# Substitutions in a minibinder against a MaoC-like domain

The binder covers a largely hydrophobic patch of helices and the adjoining edge of a β-sheet on its target, a MaoC-like domain-containing protein from Gammaproteobacteria. In the 66-residue starting design, the second helix and the loop after it lie on the patch, while the third strand pairs with the sheet. However plausible they look, all structures and outcomes here are computed rather than measured.

Target sequence: MKIKKMSDIKFGMELPLFIPDTSLSAAKEFAKIVGYSGGGRFENHSQARAQGLPGALLPGIMSMGYLTRVIHEWAPSGTIQHIDTIFRAPILADHKHIISAVVTDIDEENSVIVLDLSIKNLKAETRVFGTATISIPKF

Starting design: MSEIELSPPERESLTDTAKMAIKKNLRKAFKYGGVDFDNVDLTVPVKKGRYSVTISVDFTPKDELQ

This is the structural model for those sequences.
């Protein structure tokens, strides 16, 4: 369900779960767009392992783009004011991850909410933890 | 000034340049995720914790009249 206004939102409301594209192909494409060169860490599992990694990785800021997408798709009329992102562990390319988010604060007077966001792998290990402050139309 | 001074002190003096590069790449990351923030100023203080990296982004609408 898409959110249009403040009255649509309740404390503890959960956003729909989102499975971002964490494929090696997507990581490679993004790394090319931003000009990252990591000796294969975003392009090839074997080359990443040769560097001592468990395999190829998703570029860290790429996950932040998926976080803003989750927010925008849920509340397209909302305006993001602030995002805090904590990168606790790398996201492995070609591993399935799940983005979840929950409403943890509602300021009705200022028409602002806070979301807690997480990106976890299938073992439920948190890779990225975030919070977002979003202005939502009152009416 | 020797070429050796291009190590830690110069990297510290390039912090503003690193912040501009992060902003540029964050815009690309947001756009790759499907959201365009070209009309928004981004402010990015980057902090390193003991075991993690924290990126904070403030999204301020641009004022074309200012």
């Amino acid at each position: 369900m898409k959110i249009k206004k403040m009255s649509d939102i309740k404390f503890g409301m959960e956003l729909p779960l989102f499975i971002p594209d964490t494929s090696l192909s997507a990581a490679k494409e993004f790394a090319k767009i931003v000009g990252y060169s990591g000796g294969g860490r975003f392009e090839n599992h074997s080359q990443a392992r040769a560097q001592g990694l468990p395999g190829a990785l998703l570029p860290g800021i790429m996950s932040m783009g998926y976080l803003t997408r989750v927010i925008h798709e849920w509340a397209p009329s909302g305006t993001i004011q602030h995002i805090d992102t904590i990168f606790r562990a790398p996201i492995l390319a070609d591993h399935k991850h799940i983005i979840s988010a929950v409403v943890t604060d509602i300021d009705e007077e200022n028409s602002v909410i806070v979301l807690d966001l997480s990106i976890k792998n299938l073992k439920a290990e948190t890779r990225v933890f975030g919070t977002a402050t979003i202005s939502i139309p009152k009416f | 000034m020797s070429e050796i001074e291009l190590s830690p002190p110069e990297r510290e003096s390039l912090t503003d340049t690193a912040k501009m590069a992060i902003k540029k790449n964050l815009r690309k990351a947001f756009k790759y995720g499907g959201v365009d923030f070209d009309n928004v100023d981004l402010t990015v203080p980057v902090k390193k914790g003991r075991y993690s990296v924290t990126i904070s982004v403030d999204f301020t609408p641009k004022d074309e009249l200012q």

Each round makes a substitution in the working design, the best binder so far, and is judged against it.

## Round 1: V35F

Binder Val35, in the loop after the second helix, rests against target Thr68 and His72. With phenylalanine there, the binder is predicted to bind worse, so valine stays. No reliable pose emerges; the ring may be too bulky to lie against this target helix.

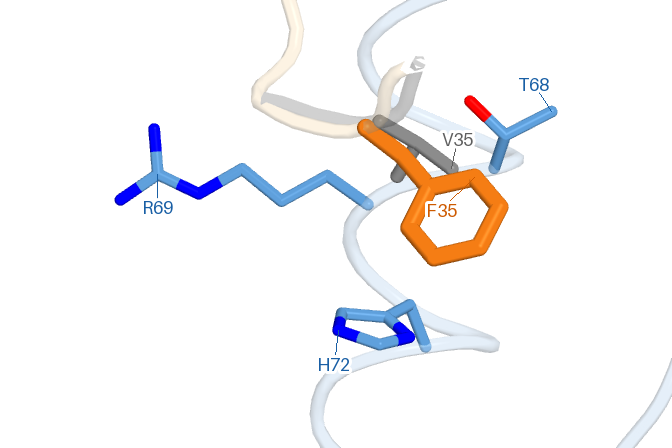
V35F beside target Thr68, Arg69 and His72, with the old side chain gray, the new one orange and target residues blue. The close-ups each come from a single predicted structure, whose polar contacts are dashed; only those that persist from model to model count as bonds in the text.

## Round 2: E5D

Binder Glu5, in the N-terminal loop, has no steady contact with the target. Shortening it to aspartate is predicted to be tolerated, without benefit, and is not kept. Asp5 forms a salt bridge with target Arg41 and touches Leu57, while binder Ile4 reaches target Phe87 and Arg88. Added contacts alone evidently need not improve a design.

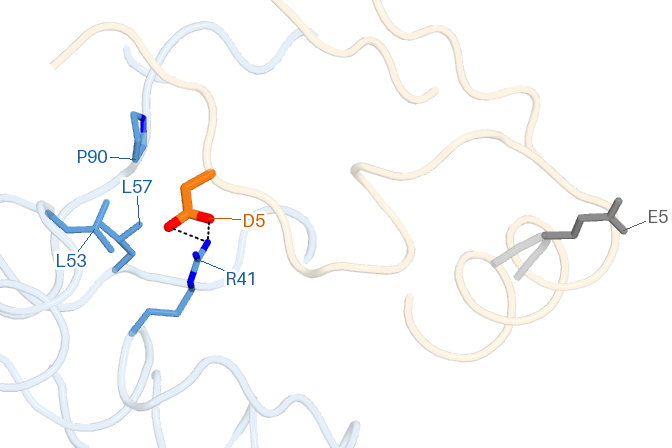
E5D with target Arg41, Leu53, Leu57 and Pro90, the old binder overlaid on the new pose.

## Round 3: M1R

The binder's first residue, Met1, makes no lasting target contact. Arginine here is predicted to be advantageous, and M1R enters the working design. Arg1 finds no steady partner either, so the contacts do not explain the gain.

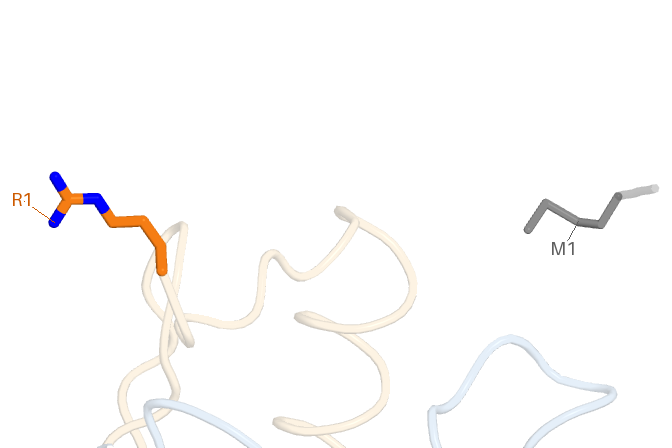
M1R, the old binder overlaid on the new pose, with no target residue close enough to draw.

## Round 4: I55A

In the binder's third strand, Ile55 packs against target Met64 and Phe87 and shares a backbone hydrogen bond with Thr85. Alanine is predicted to be severely damaging and is discarded.

Ala55 keeps the backbone pairing and still touches target Met64, but loses Phe87. Binder Val35 also lets go of target Thr68, and binder Phe59 of target His82. Strand pairing probably needs the support of a large hydrophobic side chain reaching between the target's helix and sheet.

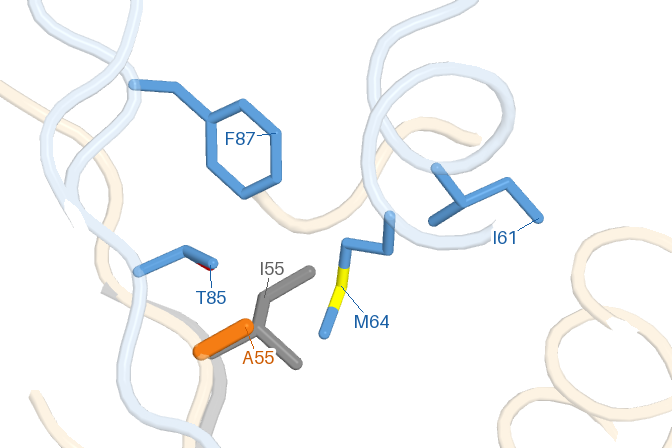
I55A among target Ile61, Met64, Thr85 and Phe87.

## Round 5: E5D

Binder Glu5, still without a steady partner, becomes aspartate in the design carrying M1R. Predicted binding is about the same, and glutamate stays. This time Asp5 only grazes target Pro90, which suggests that the earlier salt bridge is not a dependable feature.

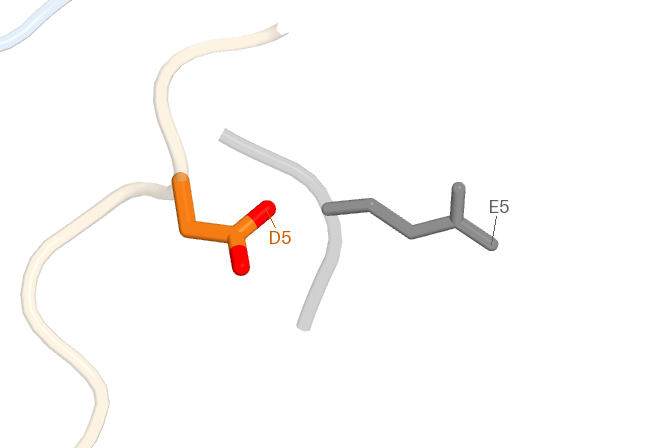
E5D, the old binder overlaid on the new pose, with no target residue in drawing range.

## Round 6: F37V

Binder Phe37 lies in the loop after the second helix, against target Thr68. The valine variant is predicted to bind far worse and is dropped. It cannot be placed on the target with confidence. A short, branched side chain plausibly fails to cover the surface that the ring reaches.

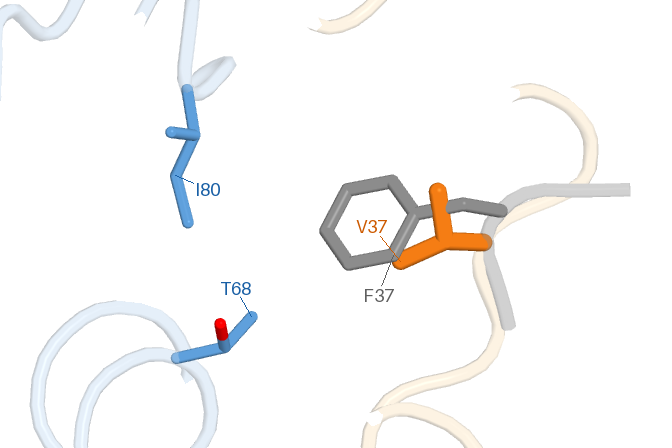
F37V near target Thr68 and Ile80.

## Round 7: F59I

Phe59, in the binder's third strand, lies across target Ile80, Gln81, His82 and Ile83, with a backbone hydrogen bond to Gln81. Isoleucine is predicted to be highly damaging, so phenylalanine remains. The variant's pose is uncertain. Since isoleucine is also hydrophobic, the ring's broad, flat shape is probably what suits this site.

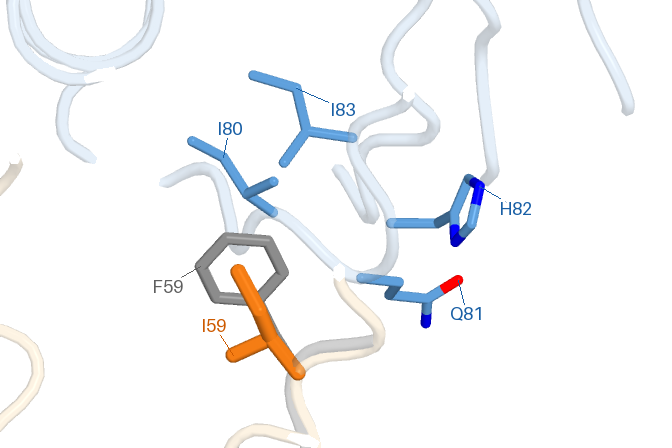
F59I alongside target Ile80, Gln81, His82 and Ile83.

## Round 8: S2L

Ser2, in the binder's N-terminal loop, has no persistent target contact. Leucine is predicted to make the design bind worse and is not adopted. Leu2 gains no steady partner, and binder Val35 loses its contact with target Thr68. How the two sites might be linked is unclear.

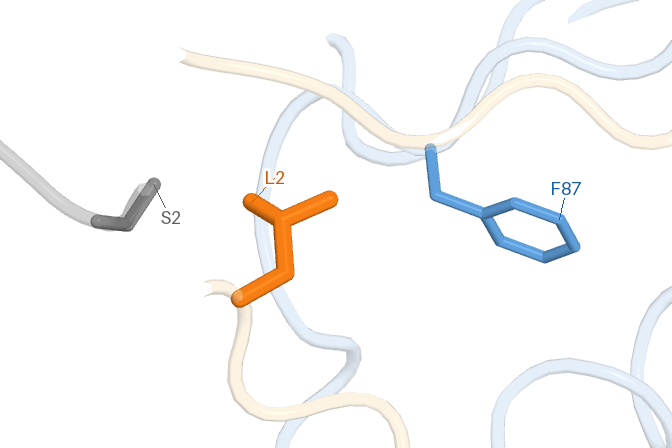
S2L with target Phe87, the old binder overlaid on the new pose.

## Round 9: Y32K

From the binder's second helix, Tyr32 hydrogen-bonds to target Glu29 and packs against it, Phe30, Ile33 and Met62. The lysine variant is predicted to bind much worse, and tyrosine is retained. No dependable pose is found. Although lysine could pair with the glutamate, it probably cannot replace an aromatic ring among these hydrophobic neighbours.

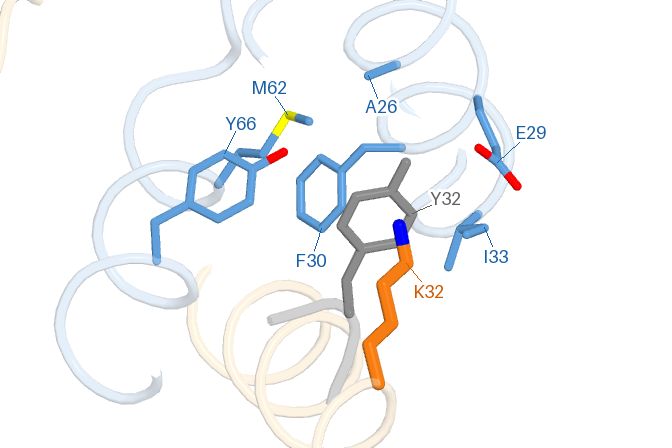
Y32K overlaid on the earlier pose, with target residues including Glu29, Phe30, Ile33 and Met62.

## Round 10: P8L

Pro8, in the binder's first helix, makes no steady contact with the target. With leucine, the binder is predicted to bind better, and the working design becomes M1R/P8L.

Leu8 settles against target Gly60 and Phe87. Binder Glu3 gains contacts with target Leu53 and Pro90, and the backbone of binder Leu6 hydrogen-bonds to target Arg41. The leucine likely covers nonpolar surface and helps draw the N-terminal segment onto the target.

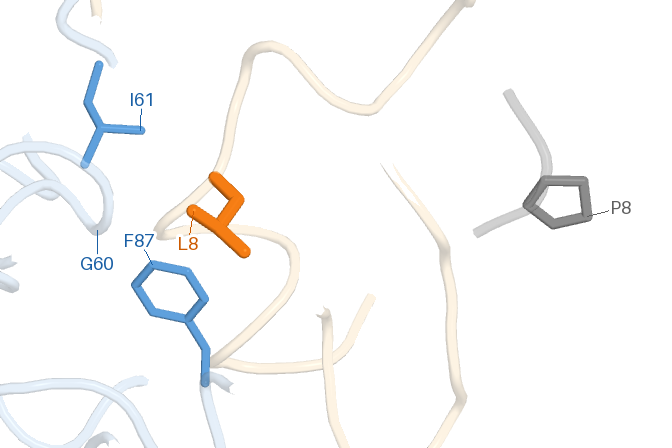
P8L with target Gly60, Ile61 and Phe87, the old binder overlaid on the new pose.

## Round 11: Y32E

Glutamate now replaces binder Tyr32, which hydrogen-bonds to target Glu29 and sits against Phe30, Ile33 and Met62. The substitution is predicted to be very damaging and is rejected. The variant has no trustworthy pose. Repulsion from target Glu29 may contribute, but both charges fare badly here, pointing to loss of the tyrosine's packing and hydrogen bond as the shared cause.

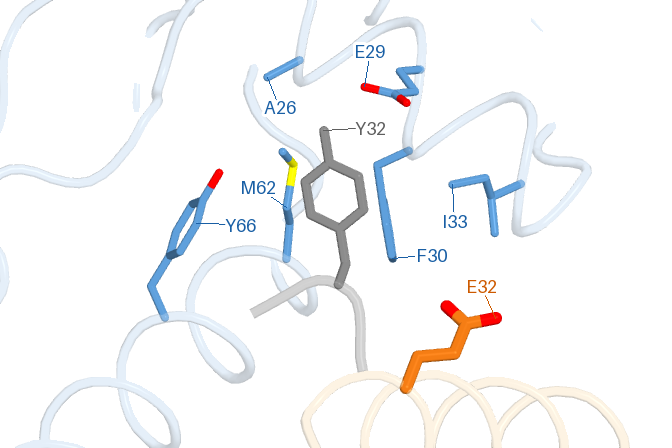
Y32E overlaid on the earlier pose, with target residues including Glu29, Phe30, Ile33 and Met62.

## Round 12: S7I

Binder Ser7, just before the first helix, shares a backbone hydrogen bond with target Gly60. Isoleucine is predicted to be tolerated but no better, so serine stays. Ile7 trades that bond for packing against target Phe87, while binder Ile4 loses target Phe87 and Arg88, and binder Glu3 loses target Leu53. Gains and losses may roughly cancel.

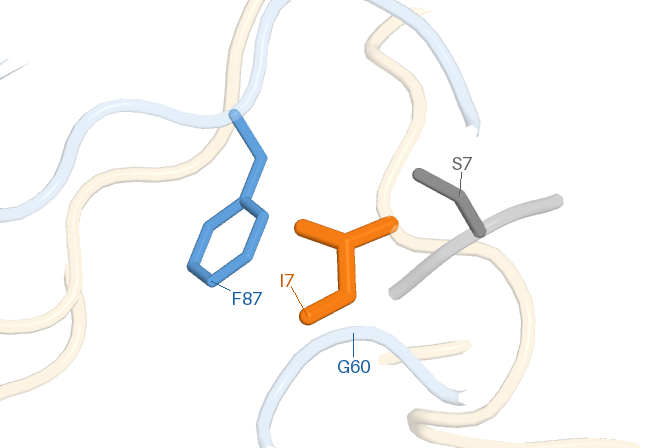
S7I with target Gly60 and Phe87, the old binder overlaid on the new pose.

## Round 13: E3V

In the binder's N-terminal loop, Glu3 leans on target Leu53, Pro54 and Pro90. The design is predicted to bind far worse with valine, and keeps glutamate. With no confidently modelled complex, the reason is tentative: valine may be too short for this surface, or its branching may restrict the loop.

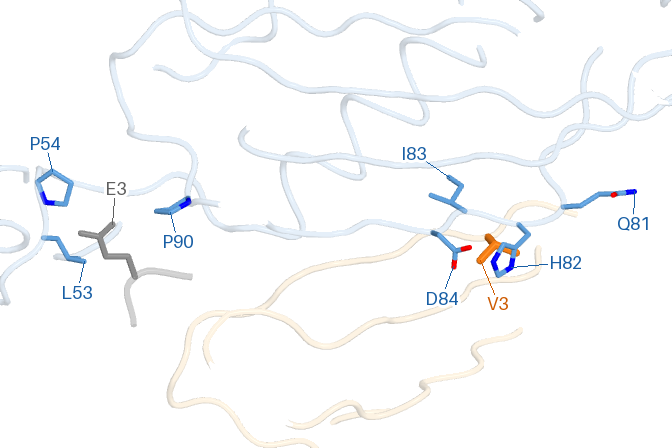
E3V overlaid on the earlier pose, with target residues including Leu53, Pro54 and Pro90.

## Round 14: L26P

Leu26, at the start of the binder's second helix, packs against target Ile61 and Met64. Proline is predicted to be advantageous, making the working design M1R/P8L/L26P.

Pro26 only brushes target Ile61, and the pose shifts. Binder Leu6 gains target Ala89, and binder Pro9 gains target Gly52 and Leu53. Meanwhile, binder Glu3 leaves target Leu53 and Pro90, and binder Ile4 leaves target Phe87. Proline often fits the first turn of a helix, so the benefit may come from a stiffer backbone that seats the binder differently.

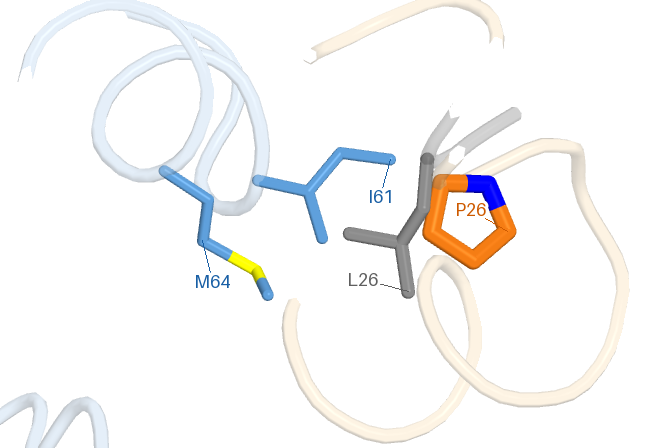
L26P next to target Ile61 and Met64.

## Round 15: I55A

In the shifted pose, binder Ile55 still touches target Met64 and Phe87 and pairs with the backbone of Thr85. Alanine is again predicted to be severely damaging and is set aside. This time no reliable pose remains, suggesting that both arrangements depend on this hydrophobic anchor.

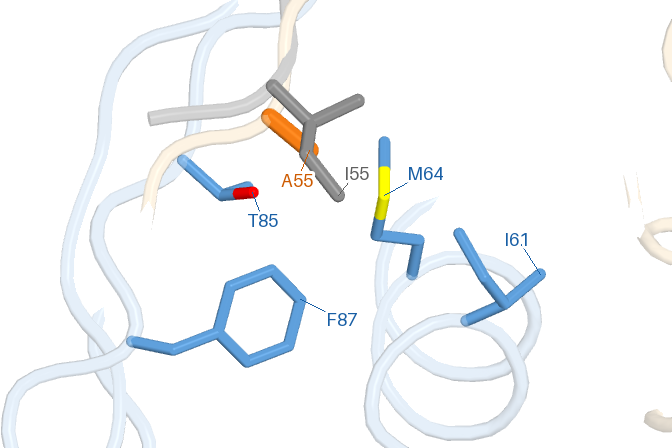
I55A with target Ile61, Met64, Thr85 and Phe87.

## Round 16: E5D

Binder Glu5, which still lacks a steady target contact, is changed to aspartate in the M1R/P8L/L26P design. The variant is predicted to bind far worse, so glutamate remains. Asp5 has no steady partner either, leaving the loss unexplained by contacts. Because the same substitution is neutral in rounds 2 and 5, its effect seems to depend on the surrounding sequence or pose.

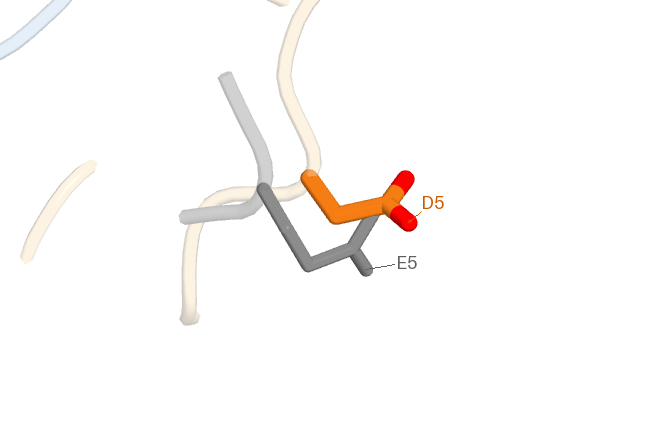
E5D, with no target residue near enough to draw.

## The final design

The best design overall carries M1R/P8L/L26P and is predicted to bind far better than the start.

Final sequence: RSEIELSLPERESLTDTAKMAIKKNPRKAFKYGGVDFDNVDLTVPVKKGRYSVTISVDFTPKDELQ

Its first helix now lies on the target, with binder Leu14 and Thr17 against target Phe87, and binder Met20 against target Tyr36, Phe42, Pro59 and Ile61. Binder Arg1 reaches target Phe129, whereas binder Leu8 is no longer among the steady contacts.

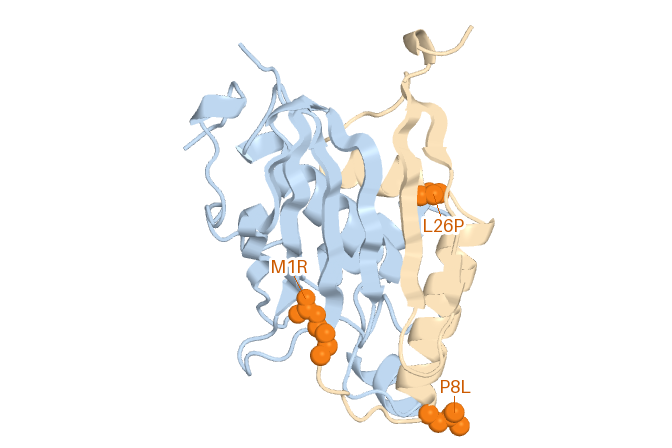
The whole final complex, with the target pale blue, the binder pale orange and the M1R/P8L/L26P side chains as orange spheres.

## What this target wants from a binder

The predictions favor a binder strand that pairs with the backbone of target Gln81, Ile83, Thr85 and Phe87. It needs a bulky hydrophobic side chain at binder position 55, such as isoleucine, and phenylalanine's ring at 59. On the helical patch, they favor binder Tyr32 beside target Glu29 and Phe30, with compact Val35 and aromatic Phe37 from the binder against target Thr68.

They also favor arginine at binder position 1, leucine at 8 and proline at 26, though final contacts explain these less well. They argue against shrinking the hydrophobic anchors, charging binder position 32, enlarging 35, or placing leucine at 2 or valine at 3. Even a conservative substitution without steady contacts, such as E5D, needs checking again once the pose changes.